Client: The target is an RNA-binding S4 domain-containing protein from Actinomycetes.

Target sequence: MSADETLEVPIRDESIRLGQLLKLAGVVENGALAREVIEAGAVNVGGEVENRRGRQVAPGETVLFDGEEFGLPTVELTPVQE

Starting nanobody sequence: EVQLVESGGGLVQPGGSLRLSCAASGRISSIGIMAWYRQAPGKGRELVAGIFPNGIKAYADSVKGRFTISRDNAKNTLYLQMNSLRPEDTAVYYCAAGSSSDFGYFQLRDKYVDYWGQGTLVTVSS

The predicted pose of the binder on its target:
Amino acid sequence: MSADETLEVPIRDESIRLGQLLKLAGVVENGALAREVIEAGAVNVGGEVENRRGRQVAPGETVLFDGEEFGLPTVELTPVQE
Amino acid sequence: EVQLVESGGGLVQPGGSLRLSCAASGRISSIGIMAWYRQAPGKGRELVAGIFPNGIKAYADSVKGRFTISRDNAKNTLYLQMNSLRPEDTAVYYCAAGSSSDFGYFQLRDKYVDYWGQGTLVTVSS
């Protein structure tokens, strides 16, 4: 499934936790929803489903959020260095 | 009330570049999200790129890698650098702004835009 948009998300550190990335990008409203979509298998990192909220995502890695099941858009996220 | 005024449109050959500008005035502090939309003849208006108050940038798949959105907060000006232009980029480009820090970039759909500019025409043709 390809995304309609790609978000470049500025981060200060070397990486960001997956759950925090989703919240920072505004694709989920809160940590509970972040956990829910990740546990449902709606989030891929580097082309593989990721089930861990704490997965560290580095600049240049690609996260695909498939929001279809949740009535949300499918979007691509990538952290970028501030 | 916020006013948005675009400039920088014109005629350019395929492969060329243009930079669009959008000067914002009025109650600037109420502006949260800013974006560029475009509308080709006979088609609906579509998101091209957006920029959030926290620095997140969004790009439509069709322009990713070719267009760059940026904002100069000191001048209250939004920019769109358009490189590697193609005939299918021909459209009227609109500056858009959302007045709140509302949740979610996917709320950049045109129903969440509070202010629109007049549009600037970009024509990409031999």
């Amino acid at each position: 499934m390809s995304a309609d948009e790609t978000l470049e998300v500025p981060i200060r550190d070397e990486s960001i936790r997956l759950g925090q990335l989703l919240k920072l990008a505004g694709v989920v409203e809160n940590g509970a929803l972040a956990r829910e979509v990740i546990e449902a298998g709606a989030v891929n990192v580097g082309g593989e489903v990721e089930n861990r909220r704490g997965r560290q995502v580095a600049p240049g890695e690609t996260v695909l959020f498939d929001g279809e099941e949740f009535g949300l858009p499918t979007v691509e996220l990538t952290p970028v260095q501030e | 009330e916020v006013q948005l005024v675009e400039s920088g449109g014109g005629l350019v050959q395929p492969g060329g570049s243009l930079r669009l500008s959008c000067a914002a005035s009025g109650r600037i502090s109420s502006i949260g999200i800013m974006a560029w939309y475009r509308q080709a003849p006979g088609k609906g208006r579509e998101l091209v790129a957006g920029i959030f108050p926290n620095g997140i940038k969004a790009y439509a798949d069709s322009v990713k890698g070719r267009f760059t959105i940026s904002r100069d907060n000191a001048k209250n000006t939004l920019y769109l650098q358009m490189n590697s232009l193609r005939p299918e980029d021909t459209a009227v480009y609109y500056c858009a702004a959302g007045s709140s820090s509302d949740f979610g970039y996917f709320q950049l759909r045109d129903k969440y835009v509070d202010y629109w500019g007049q549009g600037t025409l970009v024509t990409v043709s031999s």

Consultant: All structures and binding outcomes here come from computation, not measurement.

Client: Numbering sequentially along each chain, what do the binder replacements p.Tyr105Ser and p.Phe106Tyr do?

Consultant: In CDR3, Tyr105 rests against target Leu7 and Val75, and Phe106 against target Leu72 and Pro73. This candidate is a poorer predicted binder than the start, which remains the reference, the best design so far. Neither new residue holds a steady contact, so lost hydrophobic packing probably matters.

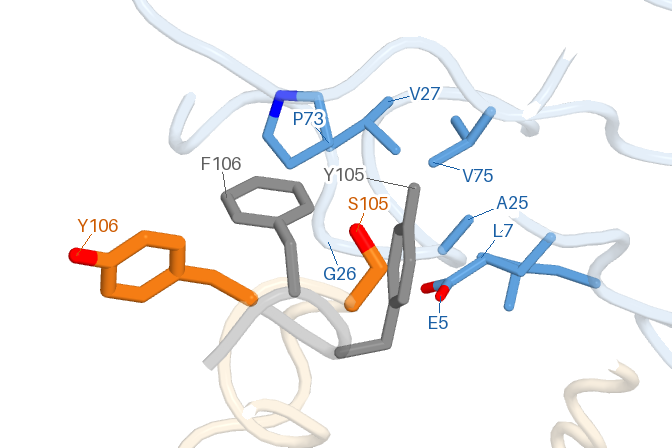
Replacements p.Tyr105Ser and p.Phe106Tyr, with old side chains gray, new ones orange and target residues, including Leu7, Pro73 and Val75, blue. Only one of the repeated predictions is pictured each time, with dashes for its possible hydrogen bonds; the description keeps to bonds found in a majority of the models.

Client: What about p.Tyr59Glu with p.Phe106Met?

Consultant: Tyr59 in CDR2 pairs its backbone with target Thr6 and leans on Glu8, while binder Phe106 covers target Leu72 and Pro73. Predicted binding is reduced. Glu59 keeps only the backbone bond and Met106 merely grazes target Gly26, although binder Arg109 gains packing against target Pro73. Losing either ring could be responsible.

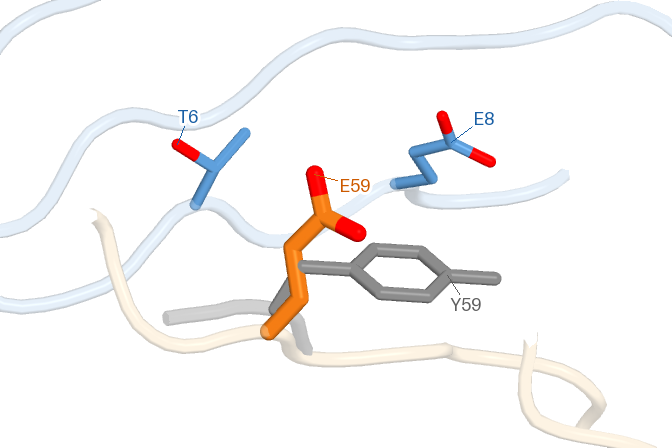
Replacement p.Tyr59Glu beside target Thr6 and Glu8.

Client: And p.Ala58Leu?

Consultant: Ala58 in CDR2 scarcely reaches target Thr6 and Leu7. The candidate outperforms in silico and becomes the reference. Leu58 lies against target Glu5 and Leu7, probably filling space that alanine leaves beside this strand. In the binder framework, Asp61 gains packing with target Asp4, while Leu47 loses touch with target Glu5.

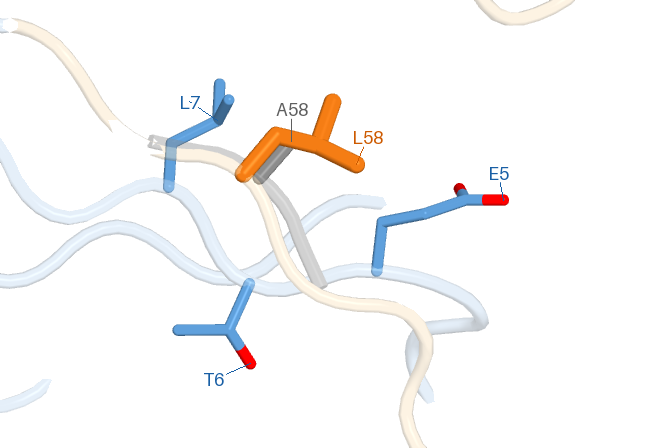
Replacement p.Ala58Leu with target Glu5, Thr6 and Leu7.

Client: How does p.Arg109Asn fare?

Consultant: In this reference, Arg109 of CDR3 only brushes target Pro73. Predicted binding is reduced. Asn109 has no lasting contact, and binder Phe103 and Tyr105 lose their packing against target Glu29 and Glu5, respectively. Arginine may help position the loop.

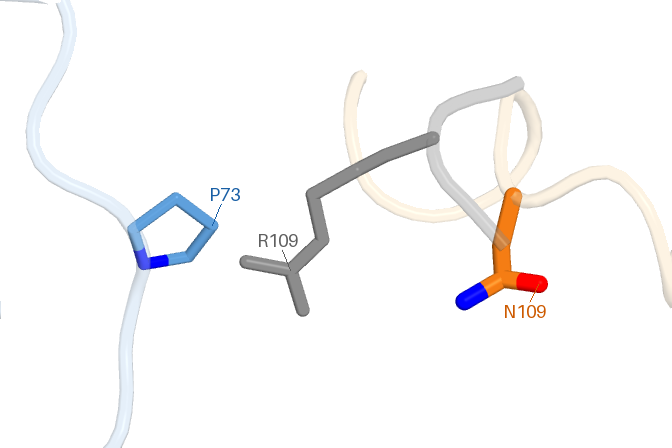
Replacement p.Arg109Asn near target Pro73.

Client: What happens with p.Tyr59Arg and p.Arg109Trp?

Consultant: Tyr59 engages target Thr6 and Glu8, and binder Arg109 skims target Pro73. This is a far poorer predicted binder. Arg59 keeps both contacts and adds a salt bridge to Glu8, but Trp109 finds no steady partner. Binder Lys64 releases target Thr6, and binder Tyr105 loses its hydrogen bond to target Glu5. Binder Asp61 bonds to target Thr6 but approaches the like-charged Glu76. These costs plausibly outweigh the new bridge.

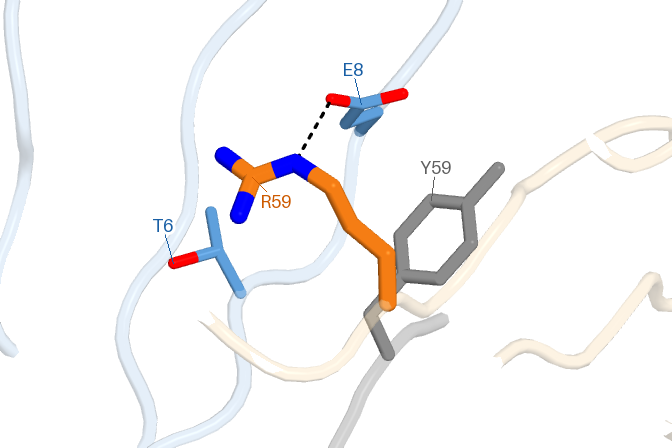
Replacement p.Tyr59Arg alongside target Thr6 and Glu8.

Client: What does p.Ile56Val do?

Consultant: Ile56 in CDR2 sits against target Leu7, Val9 and Leu24. Predicted binding is improved, making this the reference. Val56 retains Leu7 and Val9, while binder Asn54 gains a hydrogen bond to the backbone of target Leu24. The shorter hydrophobic side chain may let the loop settle closer.

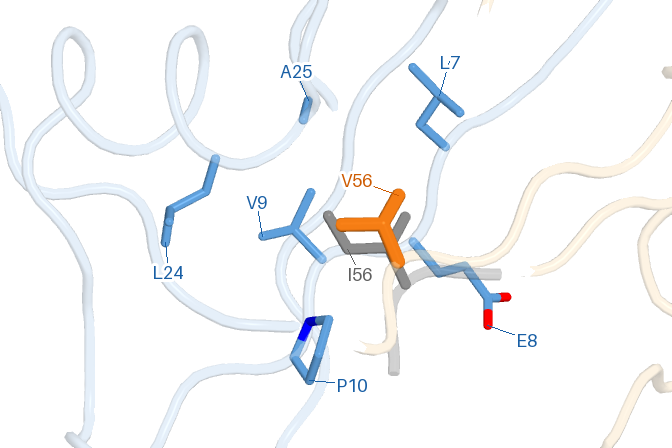
Replacement p.Ile56Val among target Leu7, Val9, Leu24 and Ala25.

Client: How about p.Tyr59Thr with p.Tyr105Phe?

Consultant: Tyr59 meets target Thr6 and Glu8; binder Tyr105 hydrogen-bonds to target Glu5 and packs against it, Pro73 and Val75. The candidate underperforms badly in silico. Thr59 loses Glu8, and Phe105 trades the tyrosine's contacts for a backbone bond to target Gly26. Binder Val56 gains target Ala25, and binder Arg109 bridges to target Glu5. The Tyr105 hydroxyl may anchor its ring, though neither replacement is isolated.

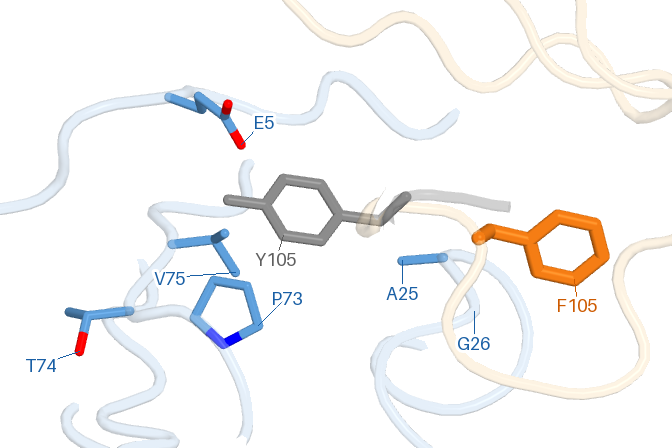
Replacement p.Tyr105Phe with target Glu5, Gly26, Pro73 and Val75.

Client: And p.Asn54His?

Consultant: Asn54 in CDR2 hydrogen-bonds to the backbone of target Leu24. Predicted binding is sharply reduced. His54 loses that bond and only grazes target Pro10, suggesting that its bulkier ring cannot reproduce the amide's geometry.

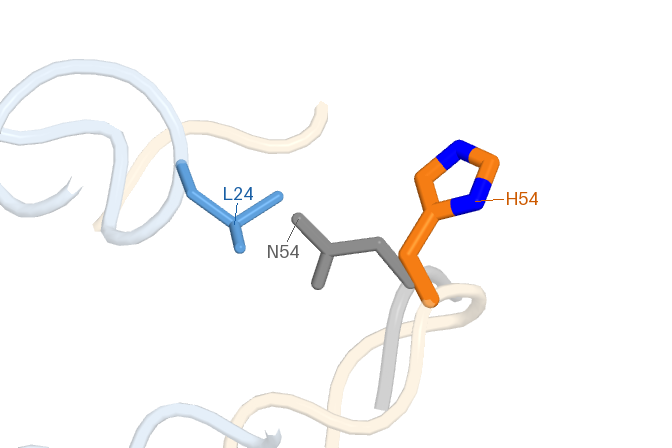
Replacement p.Asn54His near target Leu24.

Client: What comes of p.Tyr59Phe?

Consultant: Tyr59 has its backbone bond to target Thr6 and packing against Glu8. Predicted binding is essentially unchanged, and the reference keeps tyrosine. Phe59 preserves both contacts, so the hydroxyl seems dispensable here.

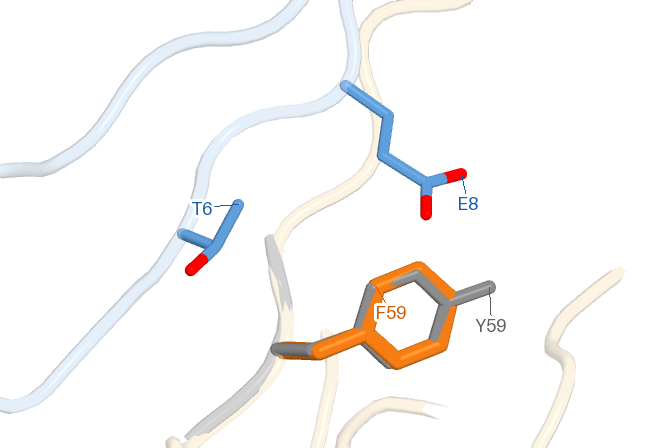
Replacement p.Tyr59Phe beside target Thr6 and Glu8.

Client: What about p.Gly98Ser with p.Phe106Glu?

Consultant: Within CDR3, Gly98 has no stable target contact, while Phe106 lies against target Leu72 and Pro73. The pair gives a poorer predicted binder. Neither new residue engages the target steadily. A carboxylate probably suits that nonpolar patch badly, although the serine may contribute too.

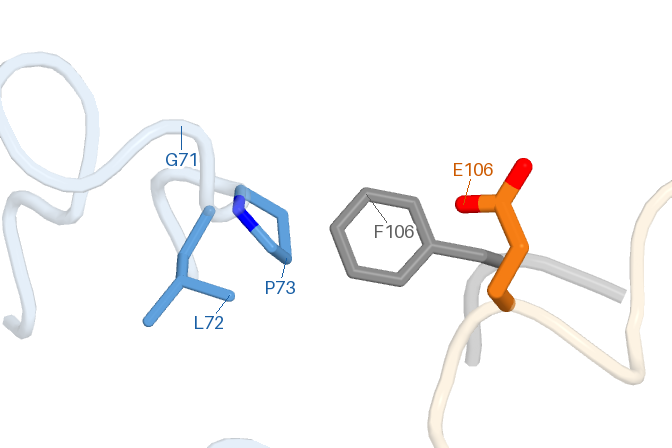
Replacement p.Phe106Glu with target Gly71, Leu72 and Pro73.

Client: How does p.Tyr59His compare?

Consultant: The reference's Tyr59 again touches target Thr6 and Glu8. Histidine underperforms in silico. The backbone bond survives but the Glu8 packing goes, perhaps because the smaller, more polar ring covers that side chain less well than tyrosine or phenylalanine.

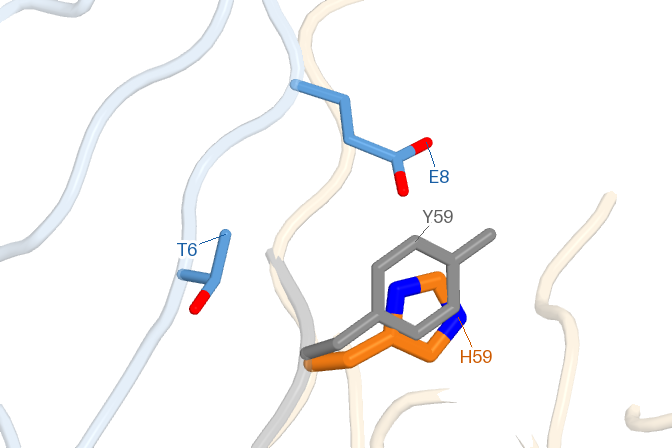
Replacement p.Tyr59His next to target Thr6 and Glu8.

Client: And p.Phe103Leu with p.Phe106Tyr?

Consultant: In CDR3, Phe103 rests on target Glu29, and Phe106 on target Leu72 and Pro73. This is a better predicted binder and becomes the reference. Leu103 contacts target Val28 as well as Glu29. Binder Tyr106 keeps the old packing, adds target Val27 and hydrogen-bonds to its backbone. Both may tighten the fit against this target loop, so neither takes sole credit. Tyr106 makes no steady contact alongside binder Ser105, suggesting that it depends on its neighbours.

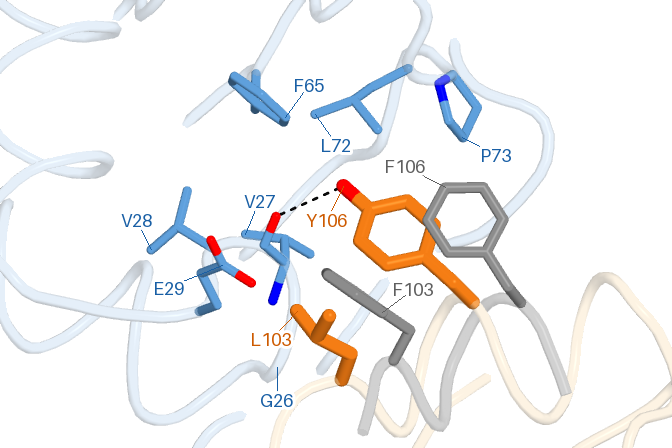
Replacements p.Phe103Leu and p.Phe106Tyr with target Val27, Val28, Glu29, Leu72 and Pro73.

Client: What does p.Gly104Trp do?

Consultant: Gly104 in CDR3 lightly touches target Gly26. Predicted binding is reduced. Trp104 only skims target Leu24 and Gly26, so the contacts offer little explanation. The loop may need glycine's small size or backbone freedom.

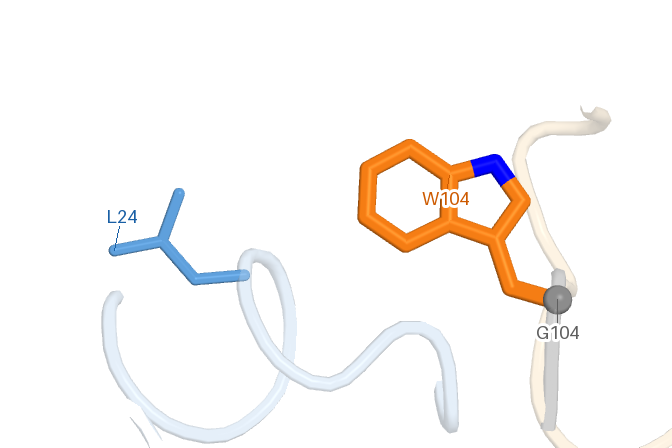
Replacement p.Gly104Trp near target Leu24.

Client: How about p.Ser99Leu?

Consultant: Ser99 in CDR3 has no persistent contact with the target. The candidate performs about the same in silico and is not carried forward. Leu99 finds no partner either, which likely explains the indifference.

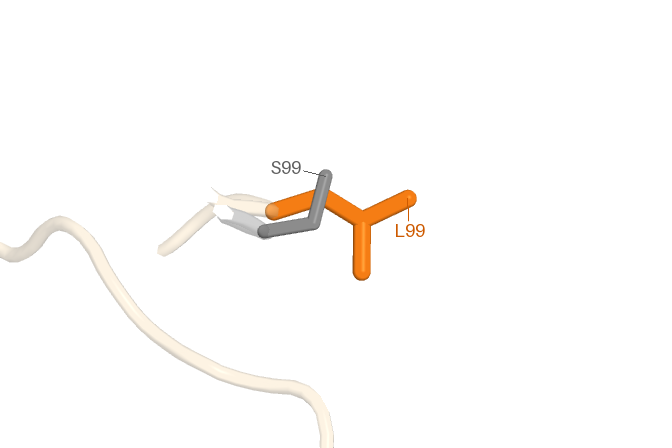
Replacement p.Ser99Leu, with no target residue close enough to draw.

Client: What happens with p.Ser100Arg and p.Gly104Trp?

Consultant: In CDR3, Ser100 lacks a steady contact and Gly104 brushes target Gly26. This is a poorer predicted binder. Arg100 gains nothing, and Trp104 again just reaches target Leu24 and Gly26. The tryptophan alone could account for the result.

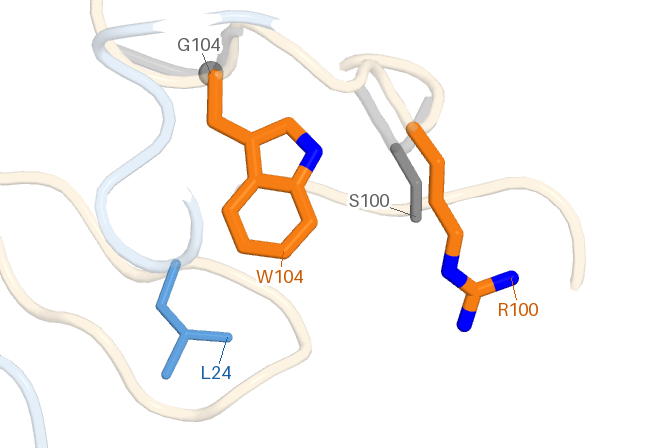
Replacements p.Ser100Arg and p.Gly104Trp, shown with target Leu24.

Client: And p.Tyr106Ser with p.Arg109Asn?

Consultant: Tyr106 holds target Val27, Leu72 and Pro73. Binder Arg109 now forms salt bridges with target Asp4 and Glu5 and leans on Pro73. Predicted binding is greatly reduced. Both positions lose their contacts, and binder Leu103 leaves target Val28 and Glu29, though binder Tyr105 gains a backbone bond to target Gly26. Short, neutral side chains apparently replace neither the ring's packing nor the charge pairing.

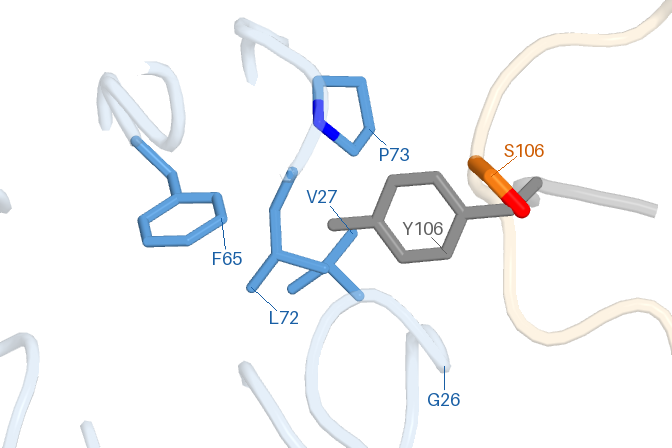
Replacement p.Tyr106Ser with target Val27, Phe65, Leu72 and Pro73.

Client: How does p.Gly104Trp fare with p.Arg109Asn?

Consultant: Gly104 grazes target Gly26, while binder Arg109 engages target Asp4, Glu5 and Pro73. The candidate underperforms by a wide margin in silico. Its placement on the target is too uncertain to describe contacts. Each replacement is unfavorable alone, so their costs may combine.

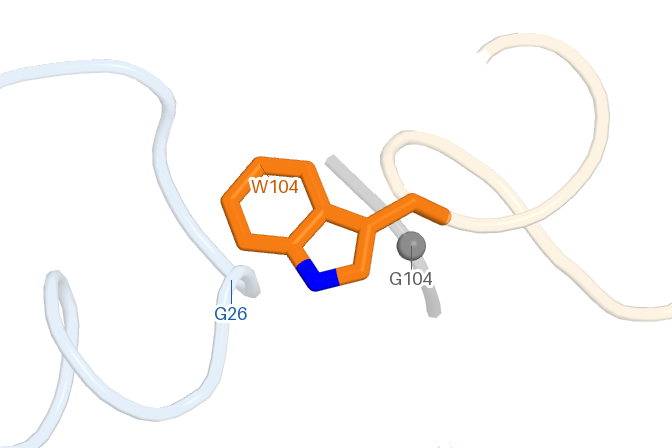
Replacement p.Gly104Trp near target Gly26.

Client: What about p.Gly104Trp with p.Asp110Glu?

Consultant: Gly104 has only that faint contact with target Gly26, and Asp110 in CDR3 has no steady one. This is a much poorer predicted binder. Glu110 stays unengaged, while Trp104 now presses against target Gly26 and Val27. Binder Tyr106 loses its bond and packing with target Val27, and binder Tyr105 loses target Val75. Tryptophan may displace more useful contacts, though the glutamate's share is unresolved.

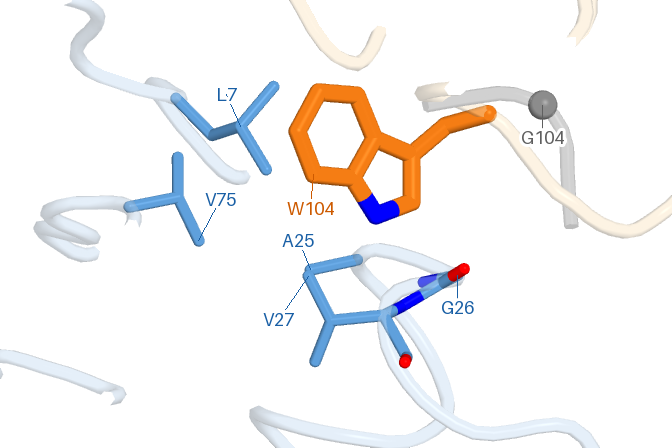
Replacement p.Gly104Trp among target Gly26, Val27 and Val75.

Client: And p.Gly98Ser by itself?

Consultant: Gly98 has no regular partner on the target. Predicted binding is reduced. Ser98 has none either, but binder Leu103 loses target Val28 and Glu29, which suggests an indirect change in CDR3 shape.

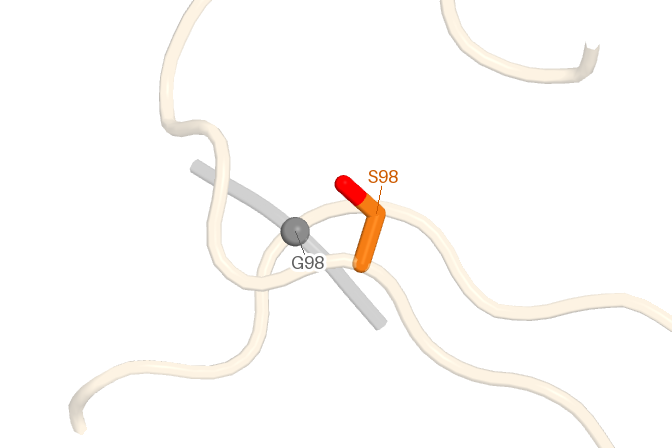
Replacement p.Gly98Ser, with no target residue near enough to show.

Client: Which design is best overall?

Consultant: The one carrying p.Ile56Val, p.Ala58Leu, p.Phe103Leu and p.Phe106Tyr. It is a far better predicted binder than the start, with a confidently modelled interface.

Final sequence: EVQLVESGGGLVQPGGSLRLSCAASGRISSIGIMAWYRQAPGKGRELVAGIFPNGVKLYADSVKGRFTISRDNAKNTLYLQMNSLRPEDTAVYYCAAGSSSDLGYYQLRDKYVDYWGQGTLVTVSS

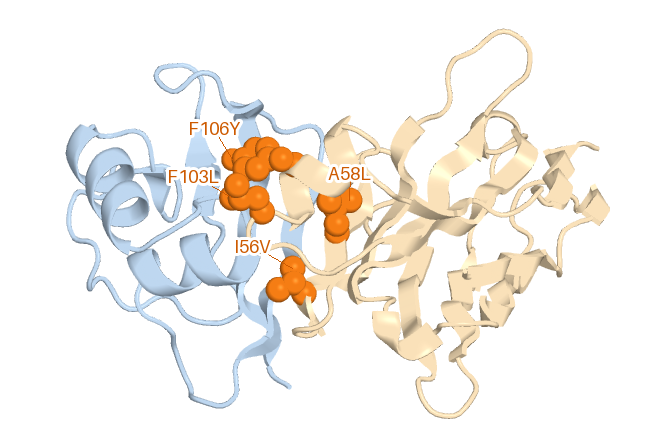
The whole final complex, with the target pale blue, the binder pale orange and side chains that differ from the start as orange spheres.

Client: So what does this target want from a binder?

Consultant: The predictions favor backbone pairing of binder Lys57, Tyr59 and Asp61 with target Glu8, Thr6 and Asp4, flanked by a salt bridge from binder Lys64 to target Glu76. In CDR2 they favor compact valine at 56 and leucine at 58 against target Leu7, tyrosine or phenylalanine at 59, and asparagine at 54 for the backbone of target Leu24.

In CDR3, the favored set is Leu103 against target Val28 and Glu29, tyrosines at 105 and 106 that combine hydrophobic packing with hydrogen bonds, and Arg109 facing the target's acidic Asp4 and Glu5. The evidence for 103, 105 and 106 comes only from paired replacements. The predictions argue against trading those tyrosines or the arginine for short polar residues, and against histidine at binder positions 54 or 59. They also favor keeping binder Gly98 and Gly104, which touch little themselves but seem to let their neighbours reach the target.